The binder covered a stretch of β-strands and neighbouring loops on archaeal 30S ribosomal protein S17, reaching to a short helix at one edge. This surface mixed exposed hydrophobic side chains with threonines and many charged residues, most of them basic. The binder was a 73-residue miniprotein that laid two helices across it.

Target sequence: MKKIEKKEEVSFTCNDKDCPSHGGLKLRGRTFKGTVVSKHEKRIAVEFERMIYIKKYERYARTKTKIHARLPKCAEKEVNIGDLVRVKECRPLSKIIHFAFLEKINGVKEE

Starting binder sequence: SEEERQLRELEYDLRIQRNSIAMLRRELRDILAAGGSRRSKKWRDILADLRDDQRMYRNRLRVYRILAAAIAG

Nothing here was measured in an experiment; all structures and binding effects were computational predictions. Each design added script-chosen substitutions to the parent sequence, meaning the best binder found up to that point.

Predicted binding deteriorated after Y12F, D52M and M56E. In the starting binder, Y12 hydrogen-bonded to target H98, D52 formed a salt bridge with target K66, and M56 lay against target E47, K64 and K66. The variant could not be placed reliably, so its contacts offered no explanation.

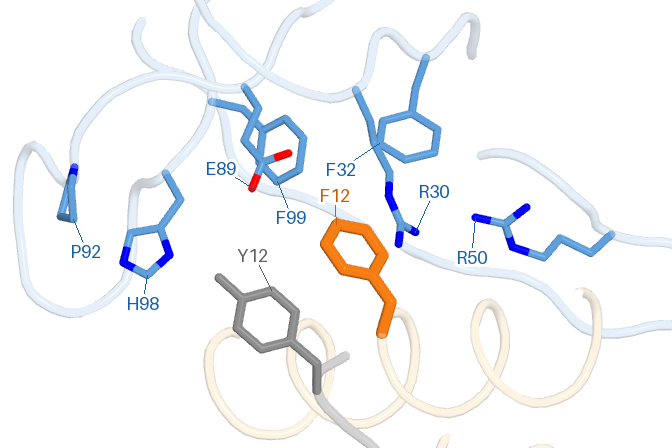
Y12F near target R30, F32, E89 and H98, with the old side chain gray, the new one orange and target residues blue. The close-ups each come from a single predicted structure, whose polar contacts are dashed; some don't hold up in repeat predictions, and the text doesn't count them.

The D13N, I16S and D52T variant, modelled with the target, appeared to be a much weaker binder. It gave up the charges that paired with target R30, R50 and K66, and a hydrophobic side chain that met target I96 and H98. Any of these losses could have mattered, but no dependable binding position emerged.

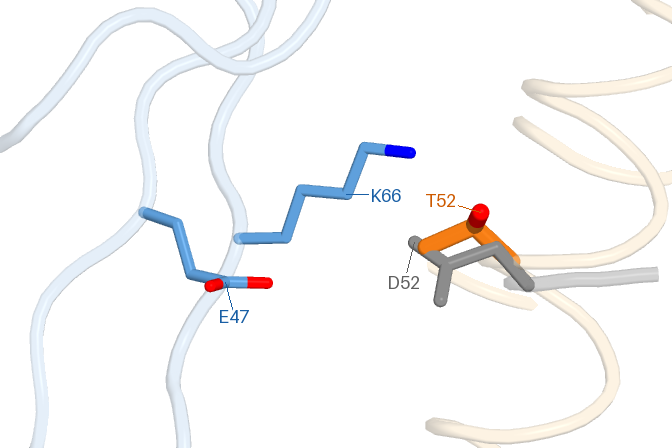
D52T beside target E47 and K66.

Once Y12W, I16F and D53N were introduced, the predicted interaction weakened sharply. Bulkier rings replaced side chains lying against target H98, and a charge paired with target K66 was removed. Crowding was a possible cause, though the complex was too uncertain to show it.

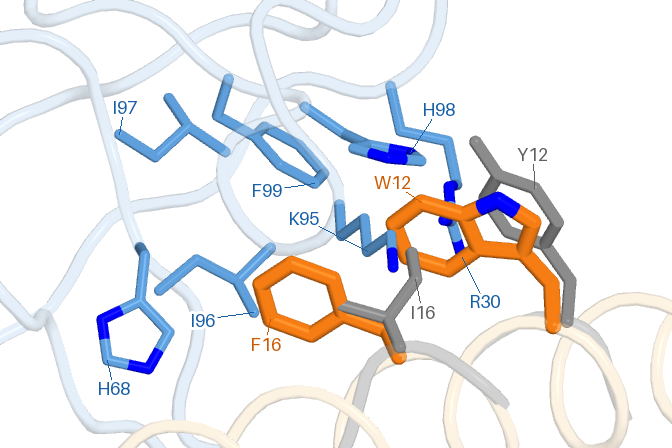
I16F and Y12W near target R30, I96, H98 and F99, with the variant laid onto the earlier design's pose.

Predicted binding improved greatly after R60I, which was carried forward. On the binder's second helix, the arginine had hydrogen-bonded to target T65, whereas the isoleucine rested against target T63. Elsewhere, binder Q6 gained contacts with target I52 and the Y53 backbone, while binder Y12 left target H98. A branched hydrophobic side chain probably suited the threonine's methyl group, and removing a positive charge near a basic strand may also have helped.

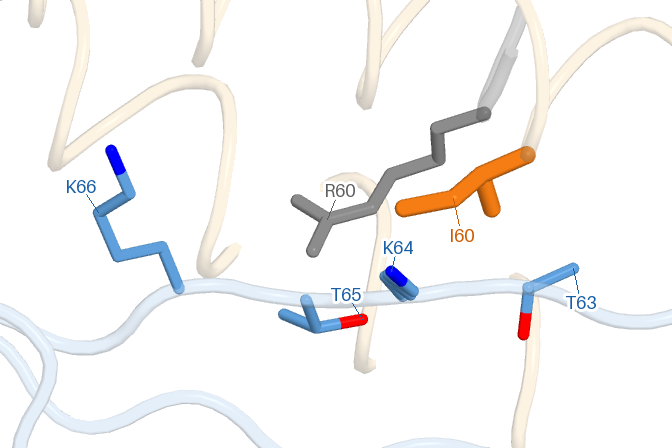
R60I along target T63, K64, T65 and K66.

The Y12N and M56R variant seemed no different from the parent sequence in modelled binding and was not kept. Binder N12 still touched target R30 but lacked the tyrosine's contact with target F32 and hydrogen bond to target E89. Binder R56 gained a salt bridge to target E47 while sitting near the like charge of target K66. Gains and losses may have cancelled.

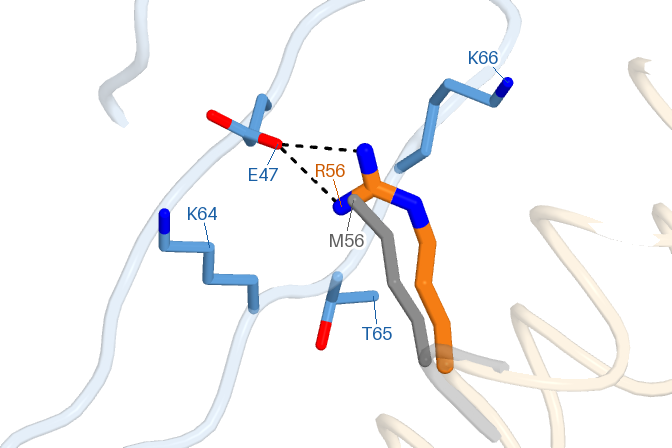
M56R among target E47, K64, T65 and K66.

With R5A and N19D in place, the predicted interaction persisted essentially unaltered, and the parent sequence stayed. Binder position 5 had no lasting contact before or after, and position 19 only grazed target I96 and H98 in either form. Such marginal placement probably explained the tolerance.

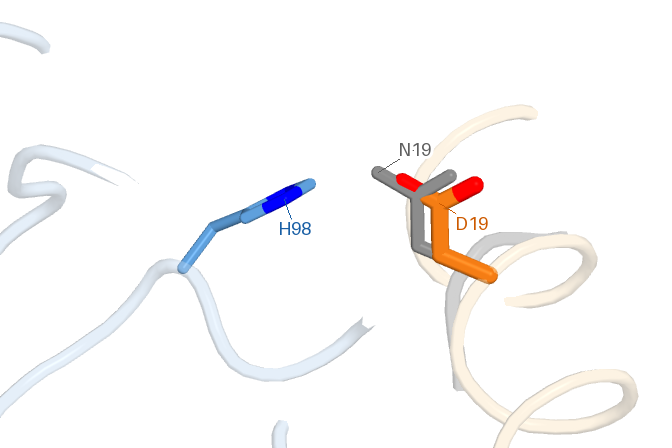
N19D near target H98.

Computed binding declined after D13W, A22Y and M56D. Binder W13 spread over target F32, F48, R50 and T65 but forfeited the aspartate's salt bridge to R50. Position 22 lost a faint contact with target I96, and binder D56 retained only target K64 among the methionine's partners. The added aromatic surface apparently did not offset the losses, and an acid near target E47 may have been unfavorable.

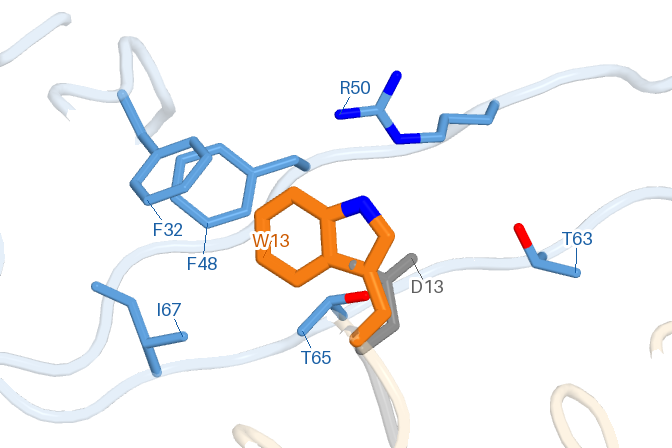
D13W among target F32, F48, R50 and T65.

Modelled in the complex, the R15Y, S20N and M56K variant appeared to bind more strongly, and it became the parent sequence. Binder K56 preserved the methionine's packing and added a salt bridge to target E47, as lysine's long carbon chain and charged tip allow. Position 20 exchanged a hydrogen bond to target H68 for one to the backbone of target K66, while position 15 still had no regular partner. Either new polar contact could have contributed.

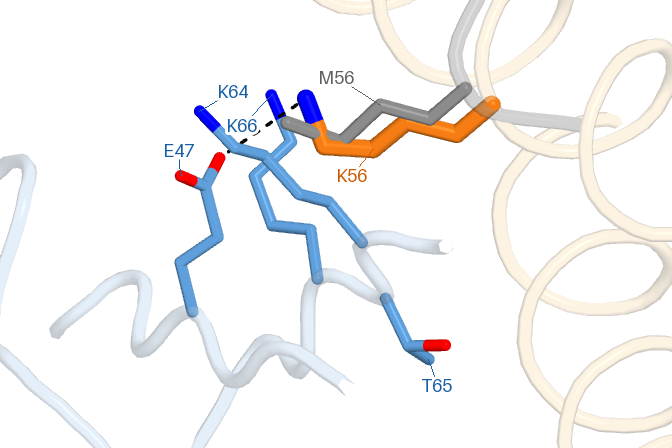
M56K beside target E47, K64, T65 and K66.

Once E27K and D49L were introduced, the computed interaction weakened greatly and the binder sat differently on the target. Binder E27 had touched target I96, whereas K27 paired with target E58. Binder L49 made no persistent contact in place of the aspartate's salt bridge to target K66. Both substitutions made the binder more positive, plausibly a poor match for this basic surface.

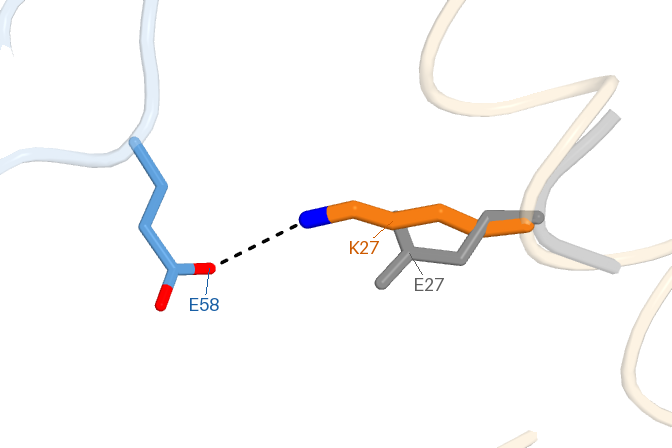
E27K and target E58, with the old binder laid onto the new pose.

Predicted binding remained comparable after E27L and I66R, and neither was retained. Binder position 27 lost its contact with target I96, while R66 leaned on target Y57 as the isoleucine had. At this edge of the interface, arginine's carbon chain may have been an adequate stand-in.

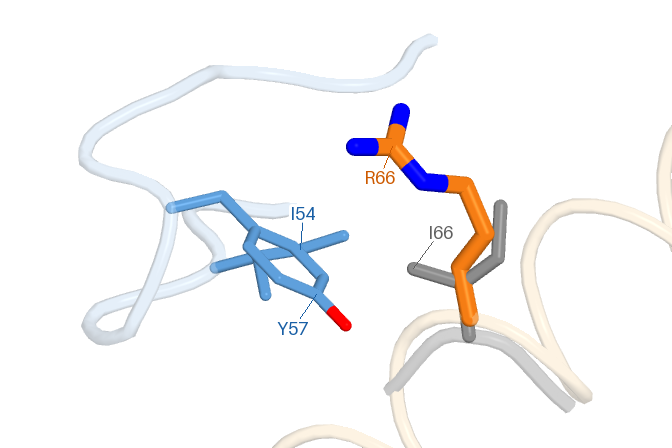
I66R near target I54 and Y57.

The Y12I and Q17R variant was modelled as a far weaker binder. Binder I12 kept none of the tyrosine's contacts with target R30, F32 and E89. Binder R17 maintained the hydrogen bond to the backbone of target K66, but left target T65 and brought a positive charge close to that lysine. Lost packing and repulsion were both plausible causes.

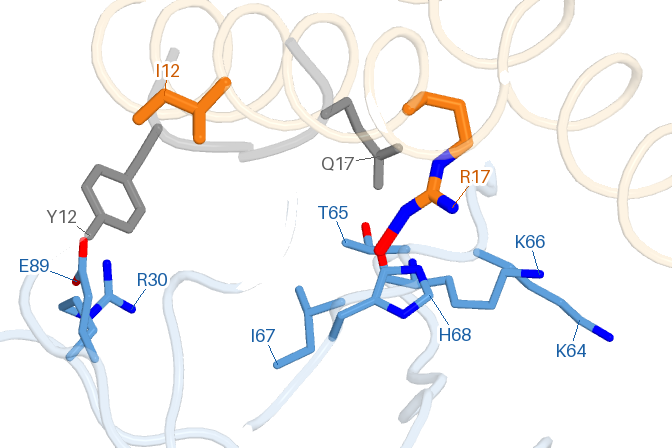
Q17R and Y12I with target R30, T65, K66 and E89.

On introducing R26W, K56Q and V63L, the predicted interaction became much weaker. Binder W26 lost the arginine's contact with target K95, and Q56 replaced the salt bridge to target E47 with a hydrogen bond while releasing target K64. Binder L63 met target I52, A61 and T63 just as valine had, although nearby binder N59 lost its hydrogen bond to the backbone of target R62. The cost could not be assigned to one substitution.

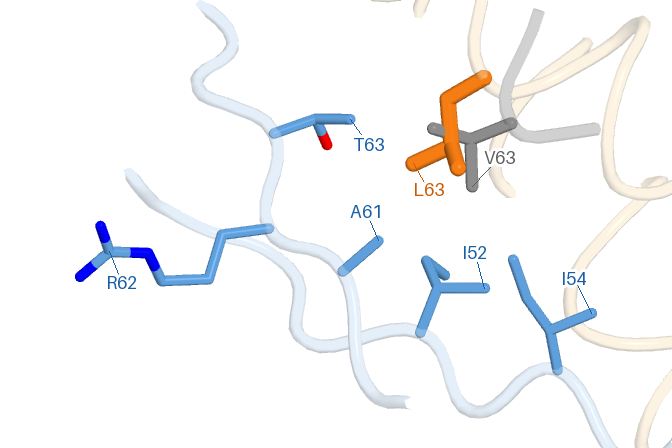
V63L among target I52, A61, R62 and T63.

Predicted binding improved after I16H and M23Y, and both entered the parent sequence. Binder H16 kept contact with target I67 and F99 and traded target F32 and T65 for H98. Binder Y23 stayed on target I96 but left K95, and binder Y15 now reached target H98. The rings may have fitted the region around this loop better, though their separate effects were unknown.

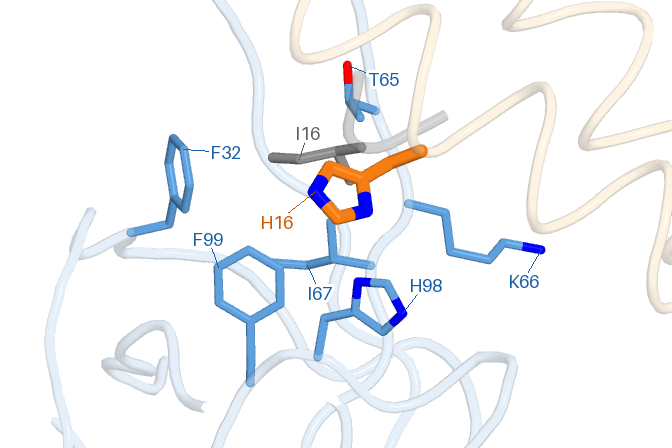
I16H among target F32, I67, H98 and F99.

The D13H, K56H and I60T variant appeared far weaker in modelled binding. The histidines still touched the target but did not reproduce the salt bridges to target R50 and E47. Binder T60 only brushed target T63 and K64, where isoleucine had packed against T63. Charge pairing and hydrophobic contact thus seemed to suffer together.

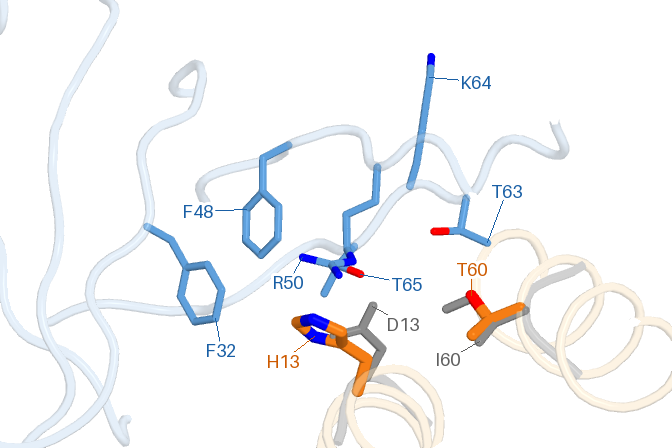
D13H and I60T with target F48, R50, T63 and T65.

Once D13N, K56R and I60R were made, the predicted interaction fell off steeply. The design neutralized the partner of target R50, enlarged the partner of target E47 and put arginine back at binder position 60. No trustworthy arrangement was obtained, but the earlier R60I result suggested that the reversal contributed.

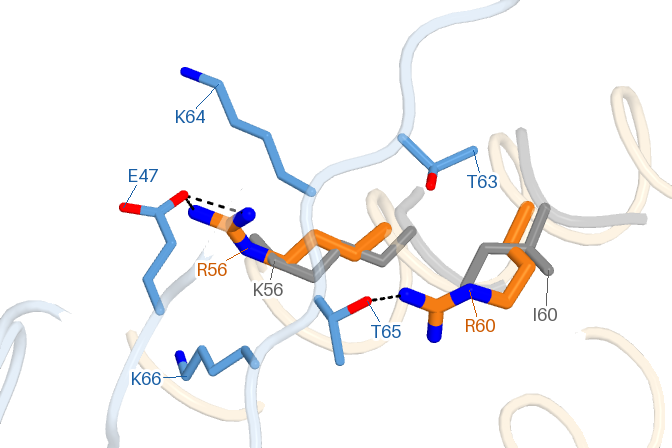
K56R and I60R near target E47, T63, T65 and K66.

Computed binding deteriorated after K56I alone. The binder's lysine had run along target K64, T65 and K66 and formed a salt bridge with target E47, whereas isoleucine reached only K66. Binder D53 gained a salt bridge to target K66, which did not make up the difference. This position seemingly benefited from both reach and positive charge.

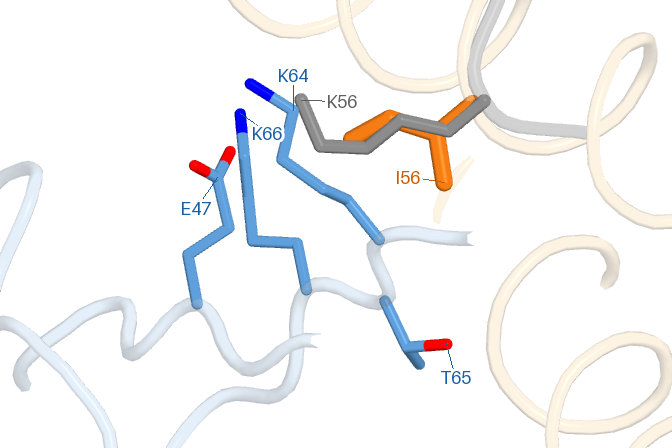
K56I beside target E47, K64, T65 and K66.

The Q6Y variant was predicted to bind about as well as the parent sequence and was not adopted. Glutamine and tyrosine both lay against target I52, while binder V63 lost its contact with that residue. The ring may simply have redistributed the packing there.

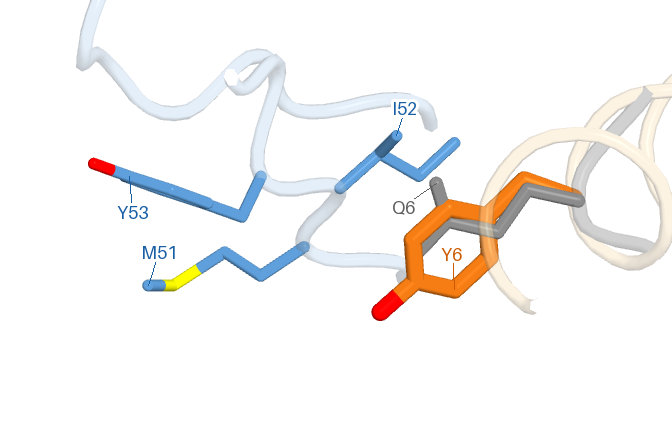
Q6Y near target M51, I52 and Y53.

With Y23D and I60H introduced, the modelled interaction weakened considerably. Binder D23 left target I96 to touch target K95 and hydrogen-bond to H98. Binder H60 stayed on target T63 and added a hydrogen bond to target T65, while binder D13 lost its hold on T65 and target F48. The new polar contacts apparently did not replace what was displaced.

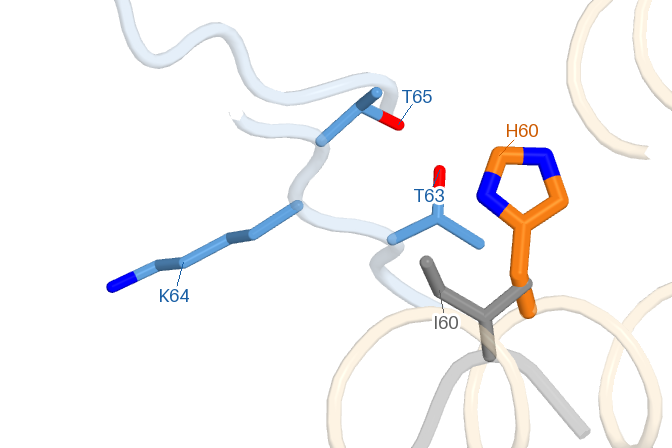
I60H along target T63, K64 and T65.

Predicted binding worsened after Y12F, N20F and D53L. Binder F12 kept the tyrosine's packing but had no hydroxyl for target E89. Binder F20 touched target K66, H68 and I96 at the expense of the hydrogen bond to the K66 backbone, and position 53 only skimmed K66 before and after. The missing hydrogen bonds were a likely cost, though neither was tested alone.

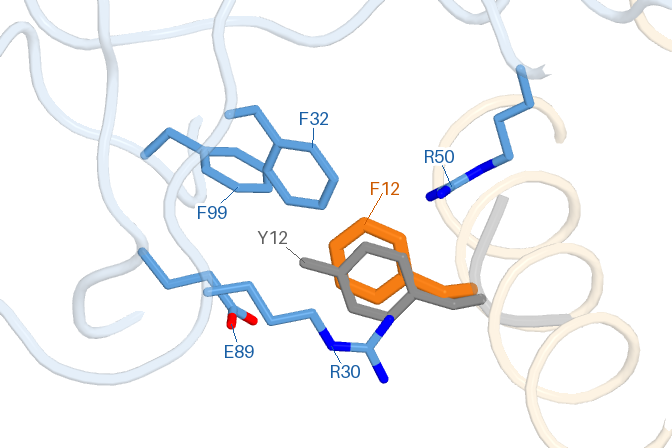
Y12F among target R30, F32, E89 and F99.

The best design overall carried R15Y, I16H, S20N, M23Y, M56K and R60I. It was predicted to bind far better than the starting sequence, and its interface was modelled with confidence.

Final binder sequence: SEEERQLRELEYDLYHQRNNIAYLRRELRDILAAGGSRRSKKWRDILADLRDDQRKYRNILRVYRILAAAIAG

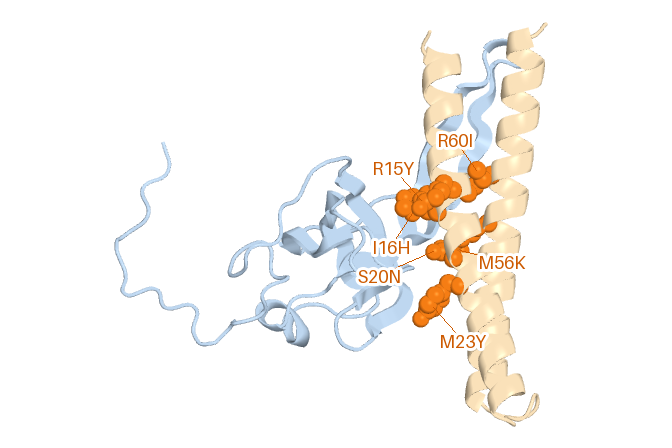
The whole final complex, with the target pale blue, the binder pale orange and side chains that differ from the start as orange spheres.

The clearest preferences in the predictions lay on the binder's second helix, where single substitutions isolated them. They favored a branched hydrophobic isoleucine at position 60 against target T63, and a long, positive lysine at position 56 that could lie along the strand and pair with target E47. Binder V63, I66 and L67 continued the hydrophobic contact over target I52, I54 and Y57.

On the first helix, the evidence came mostly from combined substitutions. The predictions favored an acid at position 13 for target R50, and tyrosine at 12 to cover target F32 and hydrogen-bond to target E89. They also favored neutral amides at 17 and 20 for the backbone of target K66, and the pair of rings at 16 and 23 against target I96, H98 and F99. Binder positions 5, 6, 19 and 66 tolerated the replacements tried.

The predictions disfavored designs with polar or charged residues at binder position 60, acidic or short side chains at 56, no acid at 13, or extra positive charge at 17 beside target K66. Added bulk did not rescue designs that had lost salt bridges or hydrogen bonds.